Scientist: The surface this binder covers is largely hydrophobic, formed by a helix and neighbouring strands and loops. It belongs to an AraC effector-binding domain-containing protein from Actinomycetota.

The target sequence is: MSTKIISGRLICGVPVEIYSIMFVDQYDPKAIPTAWQKFWSEFPKSDFPKNSEAFGVSTPIAGSNGKLQYIAGVEVNQGYVAPAGFELVTIPAGNYLEVTHSGNISGLAQSYGQAYGVVFPQSGLEMREGPHLELYNLTLDPNSDDFTMGILIPVK

The starting minibinder, 88 residues long, is: SEEYLRNLGEIFRLFYDALIEAGAEEYADKLEEVLEEYEESPSKETAKEVYDLMKQFADAVEARSSNERAKSKLRALVRYGFIRVVDN

Co-folded model of the target and the binder:
Amino acid sequence: MSTKIISGRLICGVPVEIYSIMFVDQYDPKAIPTAWQKFWSEFPKSDFPKNSEAFGVSTPIAGSNGKLQYIAGVEVNQGYVAPAGFELVTIPAGNYLEVTHSGNISGLAQSYGQAYGVVFPQSGLEMREGPHLELYNLTLDPNSDDFTMGILIPVK
Amino acid sequence: SEEYLRNLGEIFRLFYDALIEAGAEEYADKLEEVLEEYEESPSKETAKEVYDLMKQFADAVEARSSNERAKSKLRALVRYGFIRVVDN
């Protein structure tokens, strides 16, 4: 069983609304890729962090009964002023169950089902409040069979 | 597309397995009937029928069970397991 502690950090990225299972008829497979495309085209290159990490940050939208906000972004310094069309979100310090996706990004849906339907339930860990994360290594090609990324579930 | 609908079906089957592991076999049997209809005629409409039962059964387990692990895993899959269903 592999867990990972993530330090507190501020993320600046492109927001998009995504839907829980209750809204499957509103599914848009391009929502998250479009957010990343906007991120890459518009985020100031001079402000990229030194490391190659990027985050997908999912949080419930209050009062929406199952909608989530996904933010496609990177860590920035405290006090960062987000460009137009970008938002800031805090990842609080905490522990995560890390489930690695390996292979082409097209298999990510299946990895999500395994993470939440198999690995987390068998872990014996308790979920805590907090954002659910994707952790990317930006040096890797998502369309390669060698691609990897982390699915991070907040745990106590 | 057909791939999107197939991906949903695979995840629906994981929820079925989670009901079995939770000891909720009656709910699992009822879900499987609707899941079989989905697999025969995949569509957004039949997917919604499966989803409605998944939510109902997760809520029922939440309300009736003292098994915190079972409640947590069913809730997690319903809320977060489908974030990345993509059309390939």

Colleague: All structures and binding effects here are inferred by computation, not observed. Each design is compared with its parent, the best one so far.

Scientist: What happens with isoleucine in place of both Leu77 and Tyr80, in binder helix 4?

Colleague: Leu77 rests on target Tyr116 and Gly117, and Tyr80 on target Leu68, Tyr116 and His132. Predicted binding is much weaker, with no reliable pose. Beta-branched side chains may fit this helix poorly, though either replacement could be responsible.

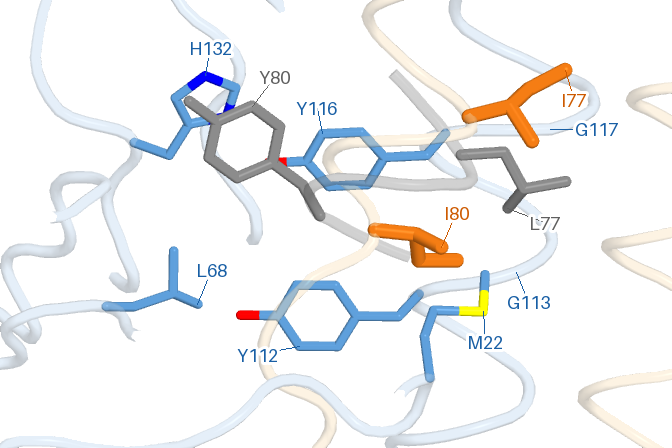
Isoleucine in place of Leu77 and Tyr80 near target Tyr116 and His132, with old side chains gray, new ones orange and target residues blue. Throughout, dashed lines are the polar contacts of just the one model drawn; the text counts only contacts that most of the models share.

Scientist: And lysine in place of Arg84, with serine in place of Val86, in the binder's tail loop?

Colleague: Arg84 lies against target Ile32, Leu108 and Tyr112, forms a salt bridge with Glu134 and hydrogen-bonds to Tyr136. Val86 grazes target Tyr27 and Pro29. The predicted loss is large, and placement is uncertain. Keeping the positive charge seems insufficient.

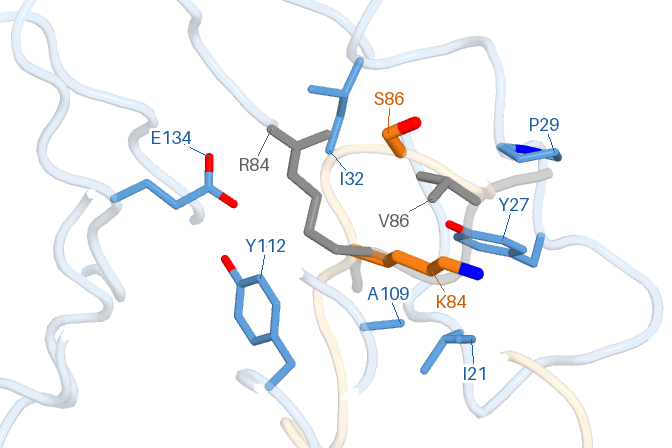
Lysine in place of Arg84 and serine in place of Val86, near target Pro29 and Glu134.

Scientist: What about aspartate in place of Glu32 and glutamate in place of Ser72?

Colleague: Binder Glu32, in helix 2, has no steady contact; Ser72, in helix 4, brushes target Phe120 and Met127. This design is predicted to bind better and becomes the parent. Glu72 now lies against Phe120, and binder Ala76, Tyr80 and Val86 gain contacts. Glutamate's longer reach may help, but its effect is not isolated.

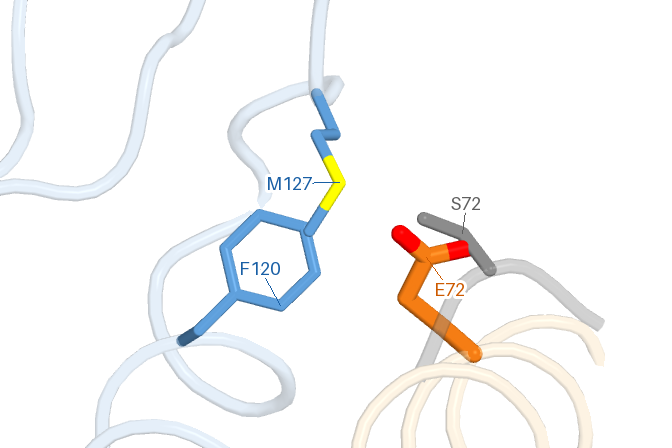
Glutamate in place of Ser72, beside target Phe120 and Met127.

Scientist: Glutamate in place of Arg84?

Colleague: The arginine pairs with target Glu134. Predicted binding is far weaker, and no dependable pose emerges. Two neighbouring carboxylates probably repel.

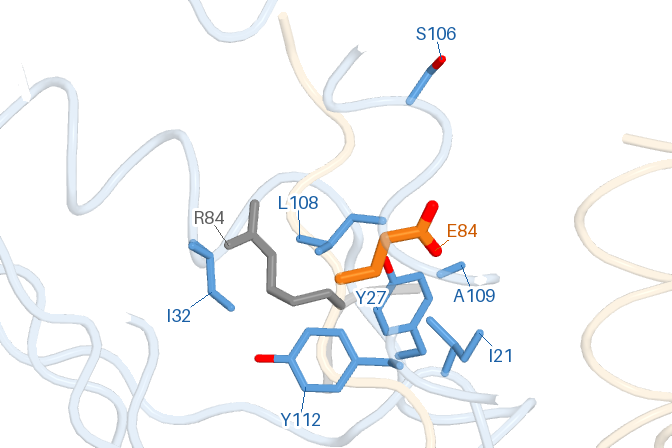
Glutamate in place of Arg84, near target Ile32, Leu108 and Tyr112.

Scientist: How about isoleucine in place of Lys48 and glutamine in place of Ile83?

Colleague: Lys48, in helix 3, touches target Val24; Ile83, in the tail, sits among target Ile18, Leu68 and Tyr112. There is a large predicted loss. Ile48 hardly reaches Val24, and Gln83 loses Ile18. A polar amide may suit that hydrophobic patch poorly, though both replacements could contribute.

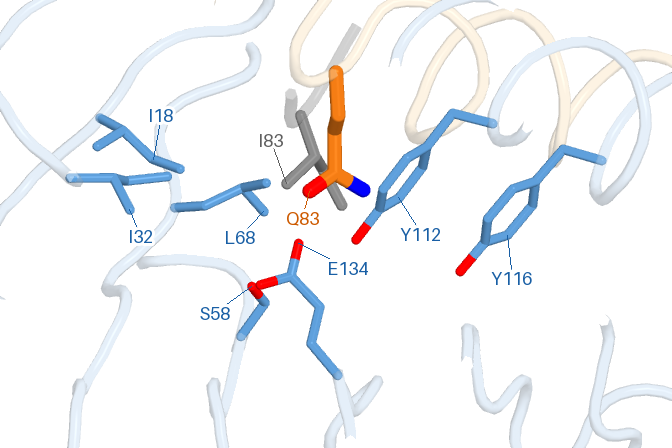
Glutamine in place of Ile83, near target Ile18, Leu68 and Tyr112.

Scientist: Tyrosine in place of Gly81?

Colleague: This glycine, just beyond helix 4, skims target Tyr112, Gly113 and Tyr116. The design is predicted to bind much worse and has no convincing pose. Perhaps the ring lacks room, or the turn needs glycine's backbone freedom.

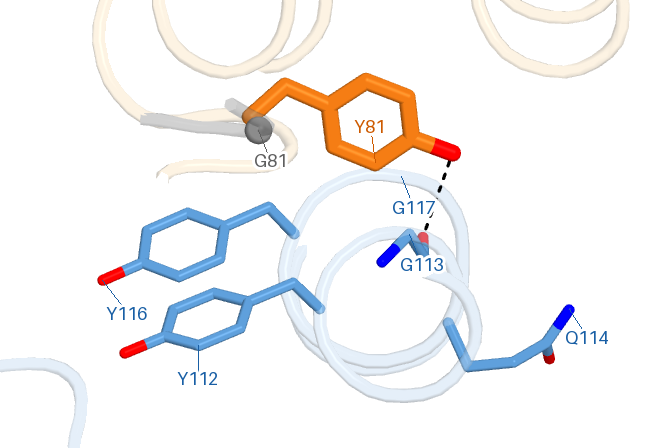
Tyrosine in place of Gly81, beside target Tyr112, Gly113 and Tyr116.

Scientist: What of valine in place of Glu72, with isoleucine in place of Tyr80?

Colleague: Glu72 meets target Phe120, while Tyr80 spans target Leu68, Tyr116, Met127 and His132. Predicted binding is weaker. The binder shifts, with Val72 touching target Phe120 and Pro121, and Ile80 touching target Met22 and Tyr116. Losing the ring's reach may be the cost.

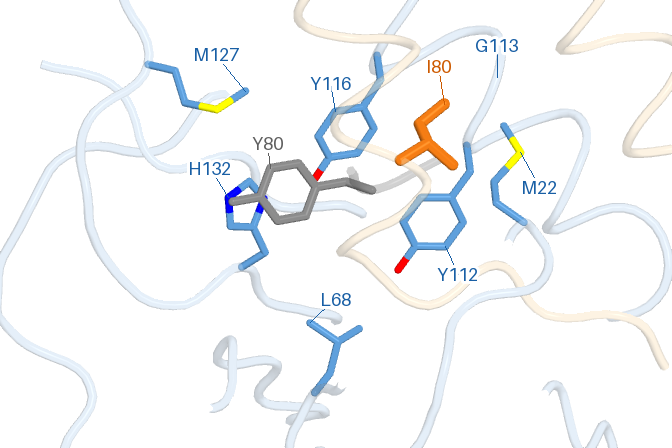
Isoleucine in place of Tyr80, near target Met22, Leu68, Tyr116 and His132.

Scientist: Histidine in place of Arg84?

Colleague: Arginine links to target Glu134 and Tyr136. The result is a large predicted loss, without a trustworthy pose. In this parent, the shorter side chain may struggle to reach those partners.

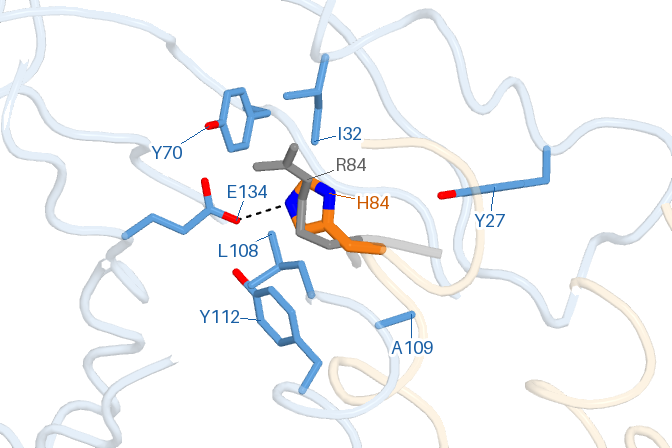
Histidine in place of Arg84, near target Tyr112 and Glu134.

Scientist: And alanine in place of Gly81, with leucine in place of Val85?

Colleague: Gly81 lies close to the target helix; Val85 rests on target Tyr27 and hydrogen-bonds to it through the backbone. Predicted binding is much weaker, with the pose unresolved. Even a methyl group may crowd position 81, but leucine could also disturb the tail.

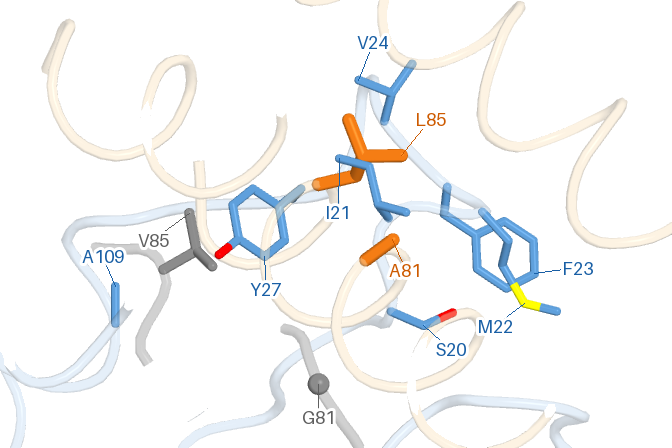
Alanine in place of Gly81 and leucine in place of Val85, overlaid on the parent's pose near target Ile21 and Tyr27.

Scientist: Lysine in place of Glu10, together with histidine in place of Arg84?

Colleague: Glu10, in helix 1, hydrogen-bonds to target Gln110, and Arg84 pairs with target Glu134. The predicted loss is large, with no reliable placement. Histidine alone does that in this parent, so lysine's effect is unclear.

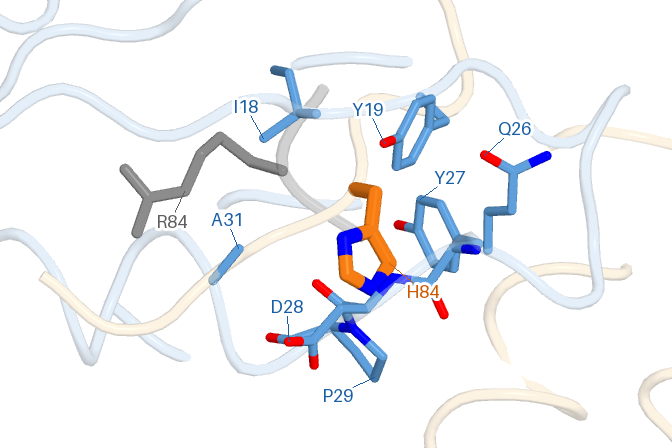
Histidine in place of Arg84, overlaid on the parent's pose near target Tyr27 and Pro29.

Scientist: What about phenylalanine in place of Leu14 and isoleucine in place of Lys44?

Colleague: Leu14, in helix 1, covers target Gly113; Lys44, in helix 3, grazes target Val24. This design is predicted to bind worse. Phe14 moves onto target Gly117 and Pro121, the binder shifts, and helix 4 loses contacts. The ring may compete with that helix for space.

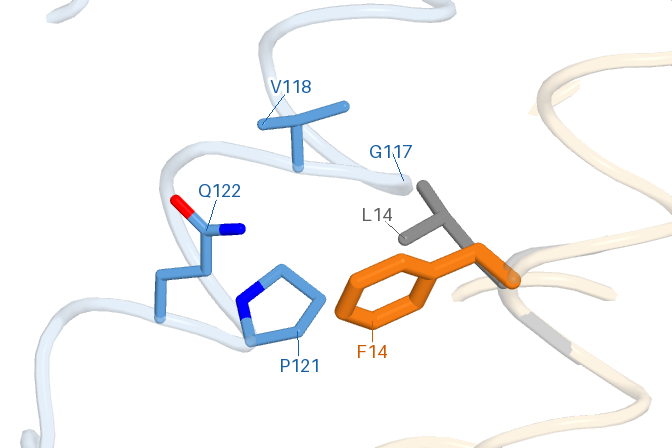
Phenylalanine in place of Leu14 near target Gly117 and Pro121, with the parent overlaid on the new pose.

Scientist: Tyrosine in place of Lys73?

Colleague: Lys73, in helix 4, touches target Gly117 and Pro121 and hydrogen-bonds to the Gly117 backbone. The replacement brings a predicted gain and is carried forward. Tyr73 lies against target Phe120 and Pro121 and hydrogen-bonds to the Leu125 backbone, while binder Phe15 and Met54 pick up target Met22. Tyrosine probably suits this spot by combining a ring for packing with a polar tip.

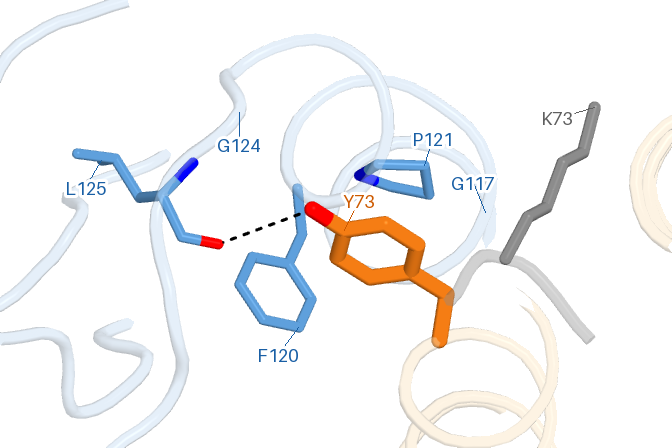
Tyrosine in place of Lys73, beside target Phe120, Pro121 and Leu125.

Scientist: And lysine in place of both Leu77 and Arg84?

Colleague: Leu77 covers target Tyr116 and Gly117; Arg84 reaches past target Ile32 to Glu134. Predicted binding is far weaker. Lys77 keeps its neighbours, and Lys84 keeps the salt bridge and hydrogen bond but loses Ile32. Burying a charge at 77, or reduced packing at 84, may explain it.

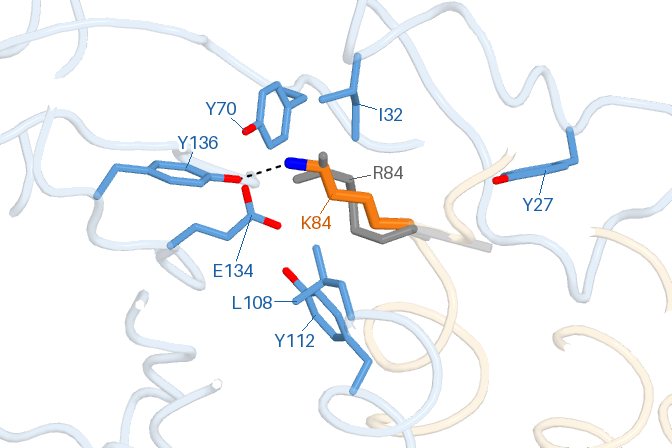
Lysine in place of Arg84, near target Ile32, Glu134 and Tyr136.

Scientist: What does phenylalanine in place of Leu14 do alone?

Colleague: Leu14 still covers target Gly113. Predicted binding is essentially unchanged, so the parent stays. Phe14 reaches target Val118 and Gln122, and helix 1 gains other contacts, but binder Phe15 and Leu77 lose some. These changes may cancel.

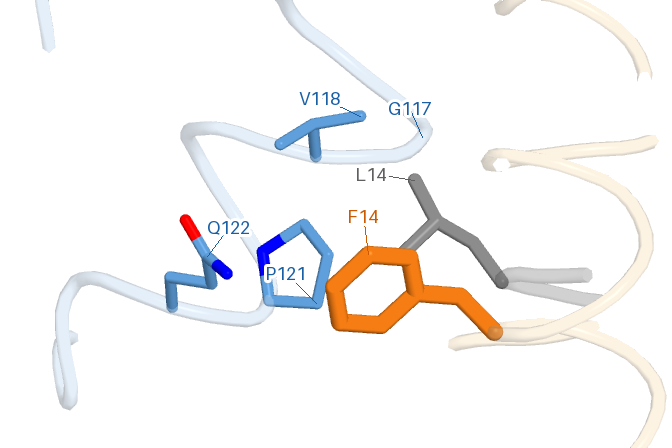
Phenylalanine in place of Leu14 near target Val118 and Gln122, with the parent overlaid on the new pose.

Scientist: Methionine in place of Gly81, with tryptophan in place of Arg84?

Colleague: Both original residues border target Tyr112, with Arg84 also engaging Glu134. A large predicted loss follows, and no clear pose. The added bulk probably overfills one or both sites.

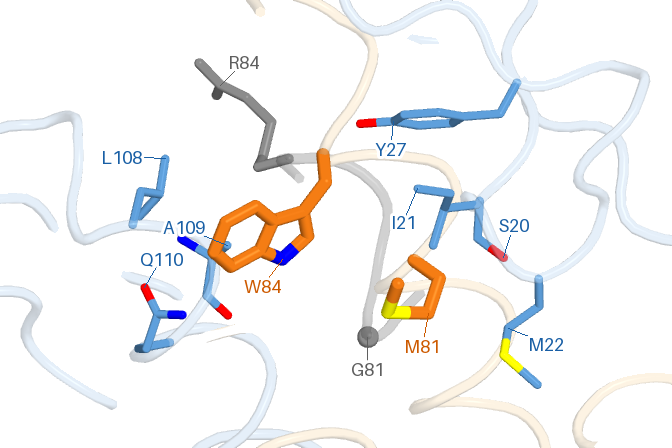
Methionine in place of Gly81 and tryptophan in place of Arg84, overlaid on the parent's pose near target Ile21 and Leu108.

Scientist: How about tryptophan in place of Tyr73 and serine in place of Tyr80?

Colleague: Tyr73 contacts target Phe120, Pro121 and Leu125; Tyr80 contacts target Leu68, Tyr116 and His132. The design is predicted to bind much worse. In a shifted pose, Trp73 keeps only Pro121 and Ser80 only Tyr116. Either tyrosine may help hold the binder in position.

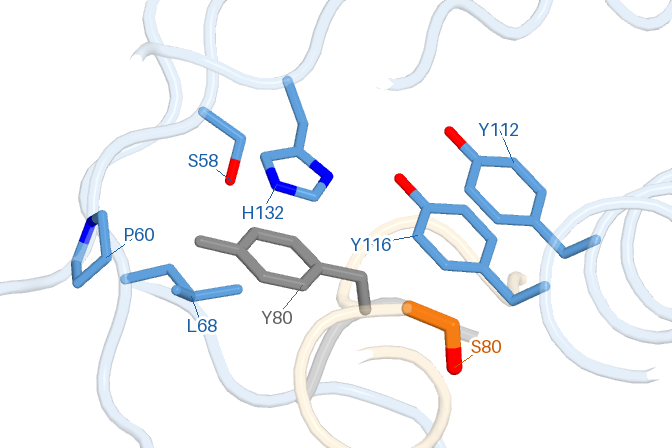
Serine in place of Tyr80, near target Leu68, Tyr116 and His132.

Scientist: And phenylalanine in place of Leu8, with histidine in place of Arg84?

Colleague: Leu8, in helix 1, has no steady target contact; Arg84 links to target Glu134 and Tyr136. Predicted binding is stronger, and both replacements are kept. His84 nestles among target Ile32, Leu108, Ala109 and Tyr112 and hydrogen-bonds to Glu134, while Phe8 makes no lasting contact. Phe8, the inherited Tyr73 or both may let histidine fit here, but the contacts do not explain the reversal.

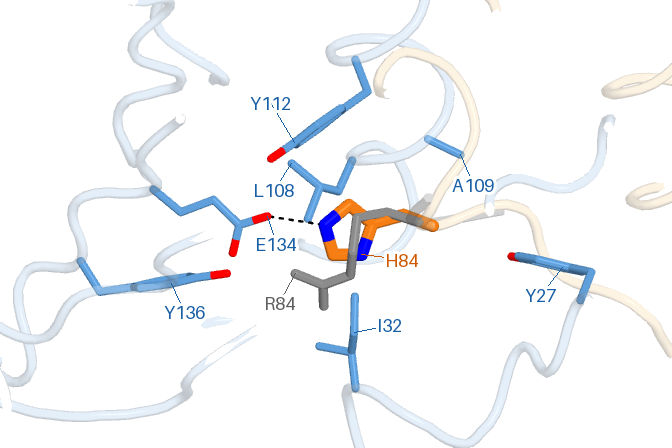
Histidine in place of Arg84, among target Ile32, Leu108, Ala109, Tyr112 and Glu134.

Scientist: Which design is best overall?

Colleague: That one, carrying Phe8, Asp32, Glu72, Tyr73 and His84. Its interface is confidently modelled, and it is predicted to bind far better than the start.

Its sequence is: SEEYLRNFGEIFRLFYDALIEAGAEEYADKLDEVLEEYEESPSKETAKEVYDLMKQFADAVEARSSNERAKEYLRALVRYGFIHVVDN

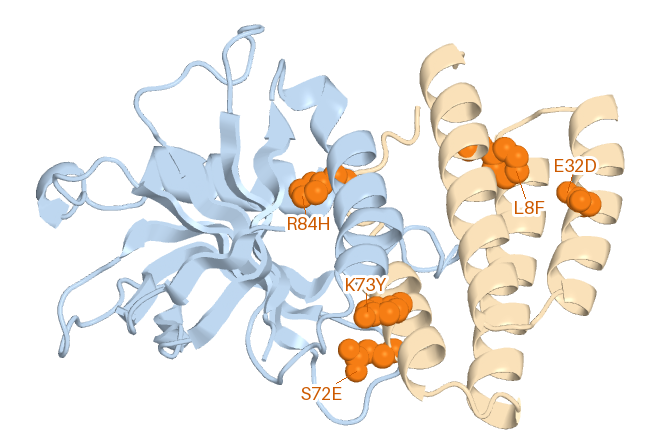
The final complex, with the target pale blue, the binder pale orange and side chains that differ from the start as orange spheres.

Scientist: So what does this target want from a binder?

Colleague: The predictions favor an interface carried by helix 4 and the tail, with helix 3 covering the target loop around Met22. In helix 4, they favor tyrosine at 73 against target Phe120 and Pro121, leucine at 77 over Tyr116 and Gly117, and tyrosine at 80 reaching Leu68 and His132. Glutamate at 72 may help too.

In the tail, they favor glycine at 81, hydrophobic isoleucine at 83 and valine at 85 beside target Tyr27. Position 84 appears to need both packing against target Ile32 and a polar link to Glu134, supplied by arginine or, in just one background, histidine. They argue against bulk at 81 and negative charge at 84. On the less direct evidence of paired replacements, they also discourage charge at 77, smaller side chains at 80 and polarity at 83.